The starting design is a helical minibinder of 66 residues, and the model cannot say with confidence where it sits on its target, a bacterial pseudouridine synthase (possibly a single domain of it). All structures and binding outcomes here are computed predictions, not measurements.

Target sequence: MFRYFVLYKPFGILSQFSGEAHTLKAIGDLPSDVYPVGRLDKDSEGLLLLTNDKALNHHLLHPQFGHRRTYLAQVEGAPDEAALRSLESGVAIKVDGKVYHTKPAKANLKNNAPLLPERDPPIRYRKTVPDAWVELTLIEGKNRQVRKMTAAVGYPTLRLVRWSMEDLTIAGFEVGEVREFEKEEIYKCLRLNPSNLQAKTTGGQGRGKKPFSPKRRKGR

Starting binder: SEEELRERVQALIERLREALRRGSPAEARRVIDEVYDVTKGEVDRELYRELRELMRELRELRRRQQ

Each round makes a substitution in the template, meaning the best binder so far.

Round 1 makes R29→E in helix 2, where the arginine has no reliable contacts. Per the model, binding moves downward relative to the template. The charge-reversed binder has no settled placement either, so the cause is unclear.

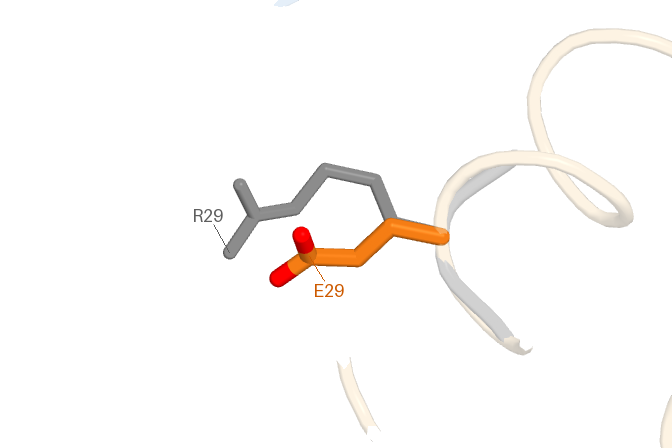
R29→E, with the old binder laid onto the new pose, the old side chain gray and the new one orange; target residues, blue elsewhere, are too distant to draw. In every panel, a dashed line is a polar contact in that particular model; the text goes by what most predictions agree on, which may be fewer bonds.

Round 2 makes R59→W in helix 3, replacing another arginine with no assignable partner. Carrying it, the binder is predicted to be about unchanged in binding, and the template stays. The tryptophan only grazes target E174, perhaps too little contact to matter.

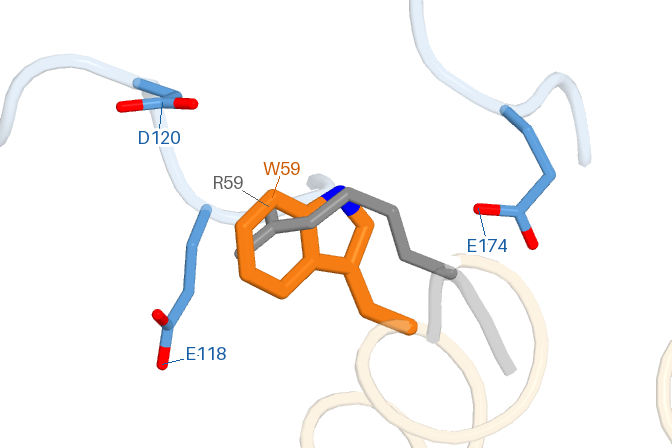
R59→W with target E118, D120 and E174.

Round 3 makes Y36→F, removing the hydroxyl from a helix 2 tyrosine whose contacts are undefined. Relative to the template, this seems to disfavor complex formation in the model. The variant's placement is uncertain, so no particular lost hydrogen bond can be blamed.

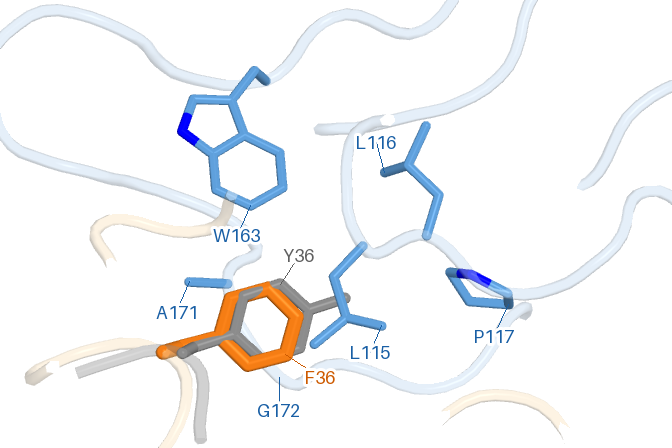
Y36→F with target L115, W163, A171 and G172.

Round 4 makes V35→L, enlarging a nonpolar helix 2 residue with no known target partner. Predicted binding moves downward from the template. No dependable arrangement emerges to explain why.

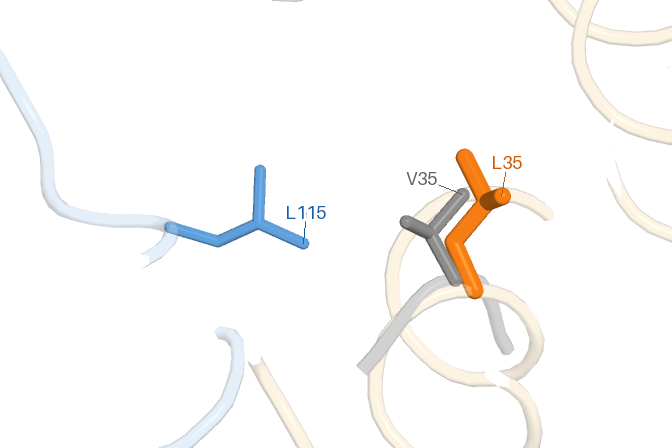
V35→L with target L115.

Round 5 makes R52→G in helix 3, where the arginine's contacts are likewise unresolved. With glycine, the binder is impaired in modelled binding compared with the template. It remains unplaced, though glycine may cost both a useful side chain and some helix stability.

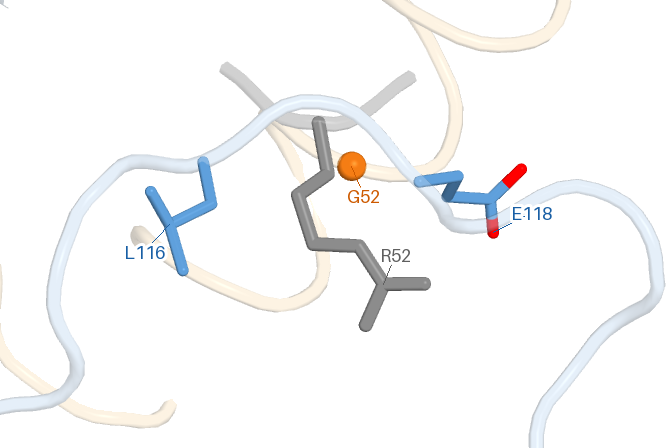
R52→G with target L116 and E118.

Round 6 makes Y48→A, removing a helix 3 ring with no established contacts. In the prediction, this seems to leave complex formation essentially unaffected, and it is not kept. Neither version docks convincingly, so the tie says little about the ring's value in a formed interface.

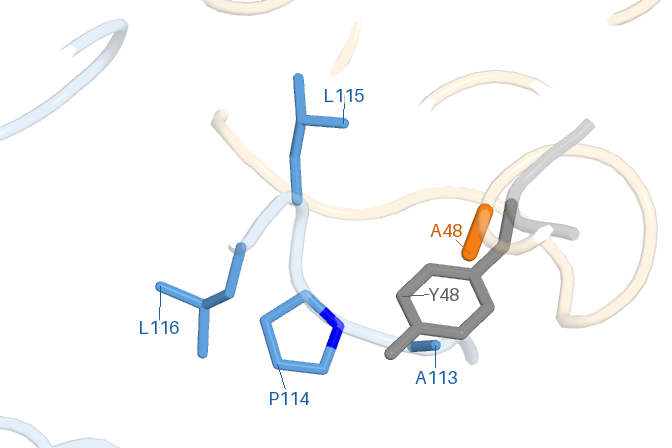
Y48→A with target A113, P114, L115 and L116.

Round 7 makes Y36→W, putting a larger ring in place of the unplaced helix 2 tyrosine. Per the model, binding falls below that of the template. There are again no trustworthy contacts to account for it.

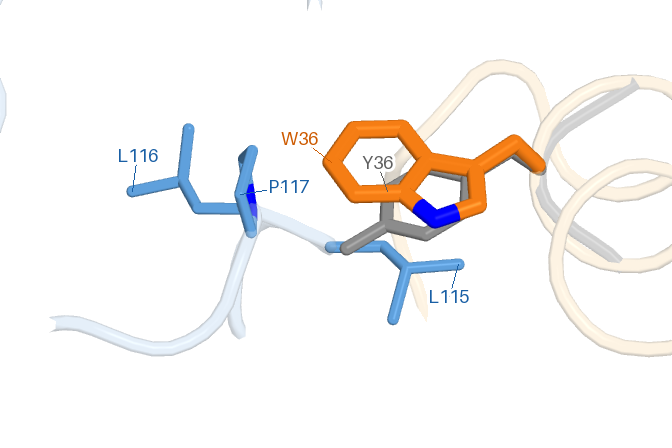
Y36→W with target L115, L116 and P117, the old binder laid onto the new pose.

Round 8 makes E42→F in the loop between helices 2 and 3, where the glutamate has no defined partner. Carrying it, the binder is improved in predicted binding and becomes the template. The complex now has a definite arrangement, with F42 resting against target L72, K110, N112, A113 and P114. A phenyl ring probably anchors the loop by covering the nonpolar parts of these residues, where a carboxylate would be costly to bury.

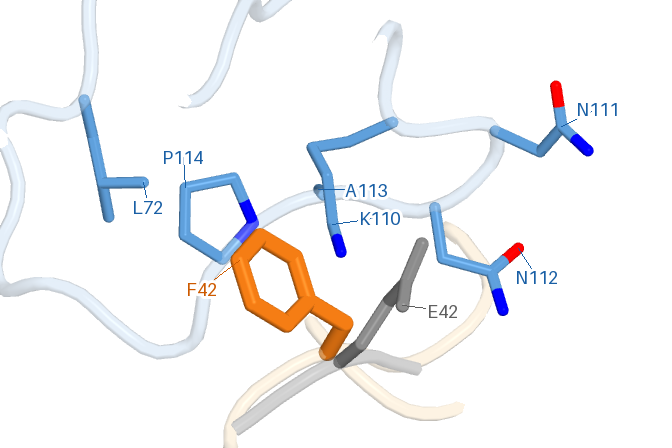
E42→F with target L72, K110, N112, A113 and P114.

Round 9 makes R59→W on this template, in which the arginine forms a salt bridge with target E174. In the model, the substitution seems to favor complex formation strongly, and it is carried forward. W59 lies against target E174 and E177, while binder Y36 gains packing on target W163 and a hydrogen bond to the backbone of target G172. The broad indole may cover the glutamates' carbon stems and help seat the helices. Its lack of effect in round 2 suggests that it needs F42 to position the binder first.

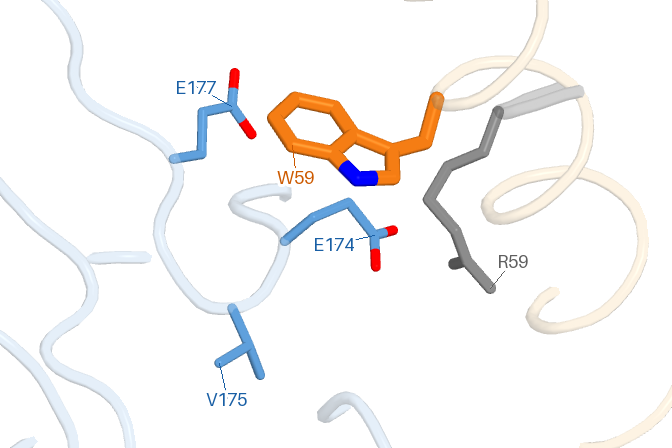
R59→W with target E174, V175 and E177.

Round 10 makes Y36→H. The tyrosine now touches target L115, W163, A171 and G172, and hydrogen-bonds to the backbones of L115 and G172. Computed binding moves sharply downward from the template. Histidine keeps most of these contacts but loses W163 and the hydrogen bond to L115. Binder R52 also lets go of target L115, P117 and E174, while binder R29 picks up target G172 and E174. The smaller, more polar ring probably cannot span the site as tyrosine does.

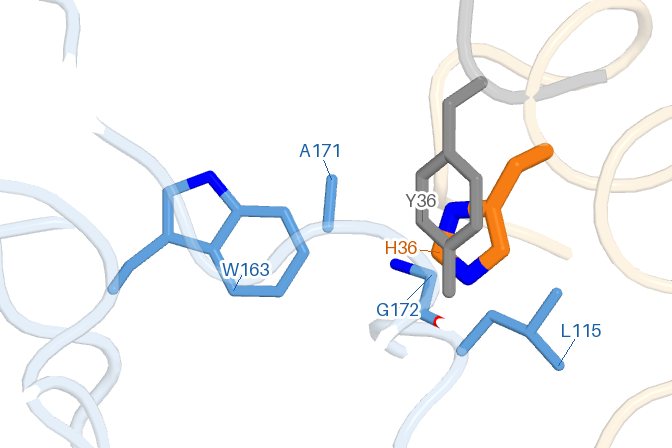
Y36→H with target L115, W163, A171 and G172.

Round 11 makes L51→P in helix 3, where the leucine presses against target L115. With proline, the binder is greatly impaired in predicted binding relative to the template. The model can no longer place it reliably. Proline lacks the backbone NH that a helix needs, so it likely distorts helix 3 as well as removing the leucine's contact.

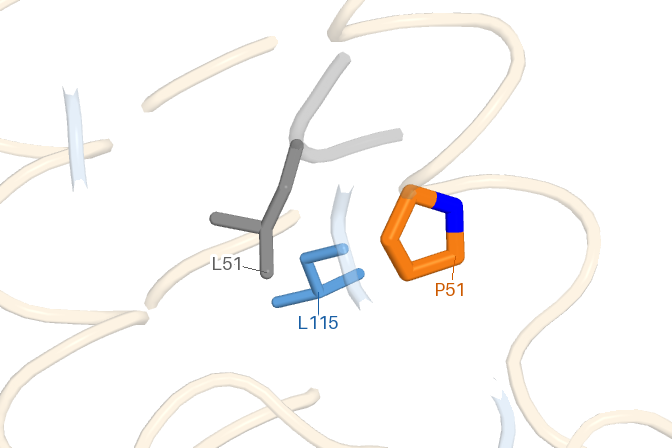
L51→P with target L115.

Round 12 makes L51→A, shortening the same leucine beside target L115. Against the template, this seems to disfavor modelled complex formation strongly. Alanine hardly reaches L115, and added packing by binder Y48 and R52 does not compensate. Since alanine suits helices, the result points to the leucine's nonpolar bulk, whether it serves the interface, the binder's own core or both.

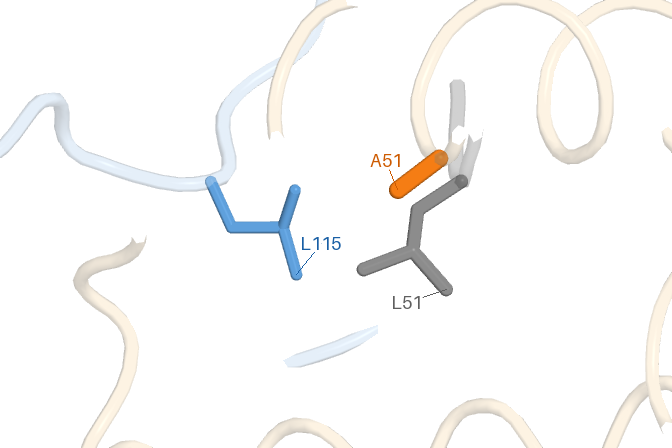
L51→A with target L115.

Round 13 makes Y48→I. This tyrosine leans on target L115 and hydrogen-bonds to the backbone of target L116. Per the model, binding moves downward relative to the template. Isoleucine touches target A113 and L115 but cannot supply the hydrogen bond. Binder R52 also loses target L115 and E174, and W59 loses target E177. Tyrosine's reach and hydroxyl appear to count once the binder is seated, which would fit the tie for alanine in round 6.

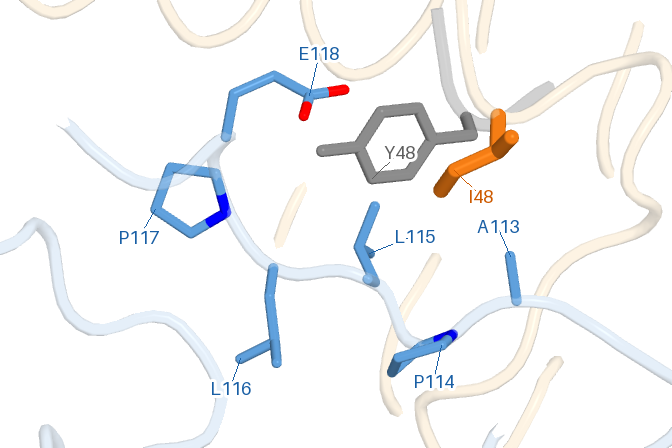
Y48→I with the target stretch from A113 to E118.

Round 14 makes M55→K in helix 3, where methionine also contacts target L115. Carrying lysine, the binder is expected to be severely impaired in binding compared with the template. Its placement becomes uncertain, plausibly because a charge now intrudes on the nonpolar cluster around that leucine.

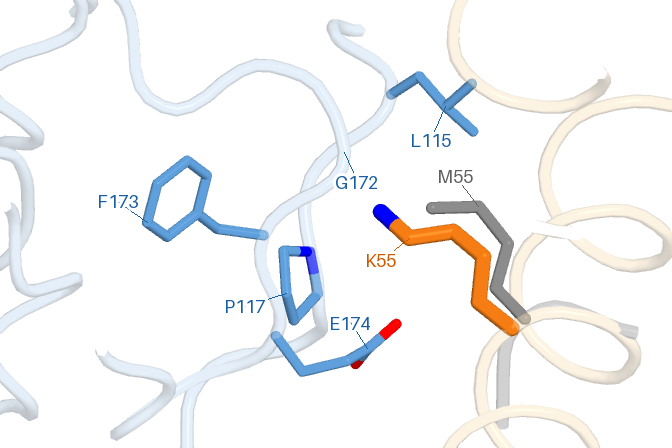
M55→K with target L115, P117 and E174, the variant laid onto the template's pose.

Round 15 makes D44→P in the loop before helix 3, where aspartate only brushes target N112. The substitution seems to favor predicted complex formation, and it joins the template. Proline makes equally scant contact with N112, but elsewhere binder R45 gains a hydrogen bond to the backbone of target N111, Y48 meets target A113, and R52 forms a salt bridge with target E118. The benefit is probably indirect, with proline stiffening the loop in a shape that presents nearby residues well.

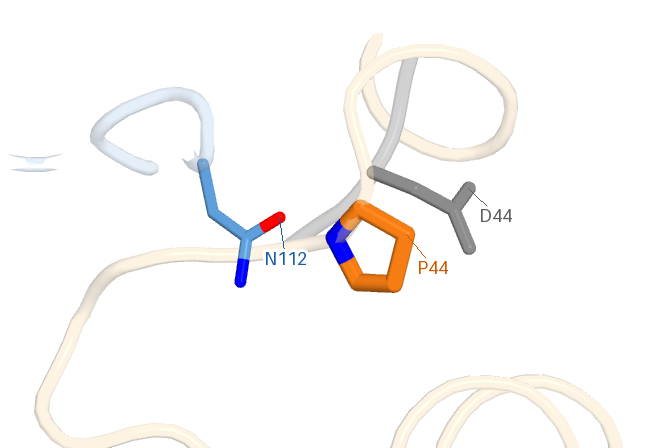
D44→P with target N112.

Round 16 makes M55→K on the updated template, where methionine still lies against target L115. Modelled binding moves steeply downward. This time the lysine forms a salt bridge with target E174, but binder R52 loses its own bridge to E174 and its contact with L115, and binder Y36 parts from target W163. Lysine appears to take over an existing charge pair while giving up nonpolar packing.

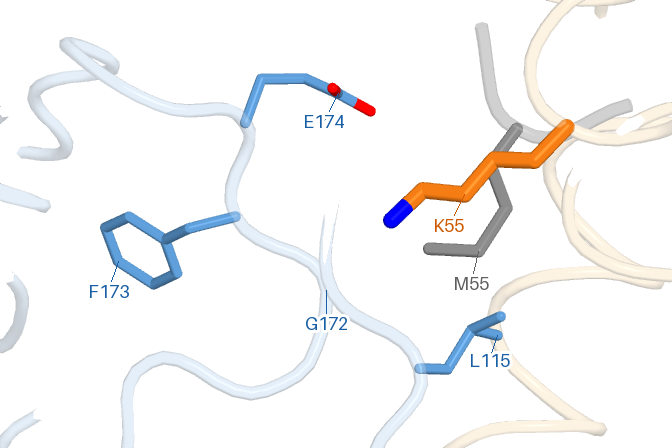
M55→K with target L115, G172, F173 and E174.

Round 17 makes W59→R, restoring the starting residue where tryptophan covers target E174 and E177. With arginine, the binder is heavily impaired in predicted binding relative to the template. R59 only skims E174, binder L51 loses target L115, and binder R52 loses target P117. Although arginine complements the acidic patch in charge, the flat ring seems to hold helix 3 in place more effectively.

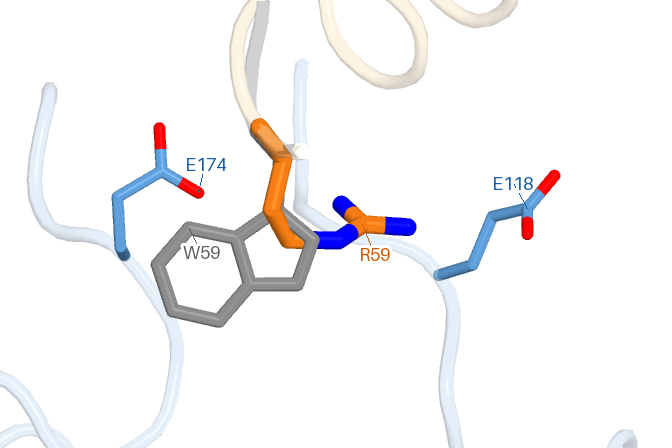
W59→R with target E118 and E174, the old binder laid onto the new pose.

The best design overall is the round 15 template, E42→F + D44→P + R59→W. It is predicted to bind far better than the start, and its interface is modelled with confidence.

Final binder: SEEELRERVQALIERLREALRRGSPAEARRVIDEVYDVTKGFVPRELYRELRELMRELWELRRRQQ

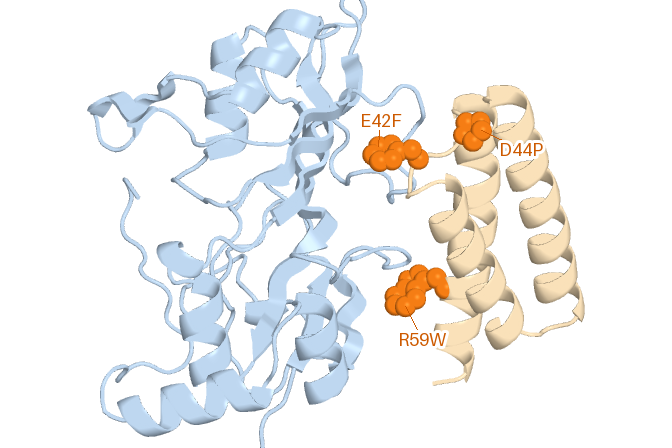
The whole final complex, with the target pale blue, the binder pale orange and the side chains from E42→F + D44→P + R59→W as orange spheres.

Against this target, the predictions favor a binder that surrounds target L115 with nonpolar side chains and hydrogen-bonds to the loop carrying it. Binder Y36, V43, Y48, L51, R52 and M55 all touch that leucine, while the backbones of binder G41 and V43 pair with those of target L115 and A113. Positions 51 and 55 do best with bulky, uncharged side chains, and positions 36 and 48 with tyrosine, which both packs and bonds to the target backbone. Arginine at 52 adds salt bridges to target E118 and E174.

On either side of this center, the model favors an aromatic residue: phenylalanine at 42 against target L72 and P114 and, with that present, tryptophan at 59 across target E174 and E177. Proline suits loop position 44. The predictions argue against proline or alanine at 51, lysine at 55, histidine at 36, isoleucine at 48, and giving up the ring at 59 for an arginine that merely matches the target's charge.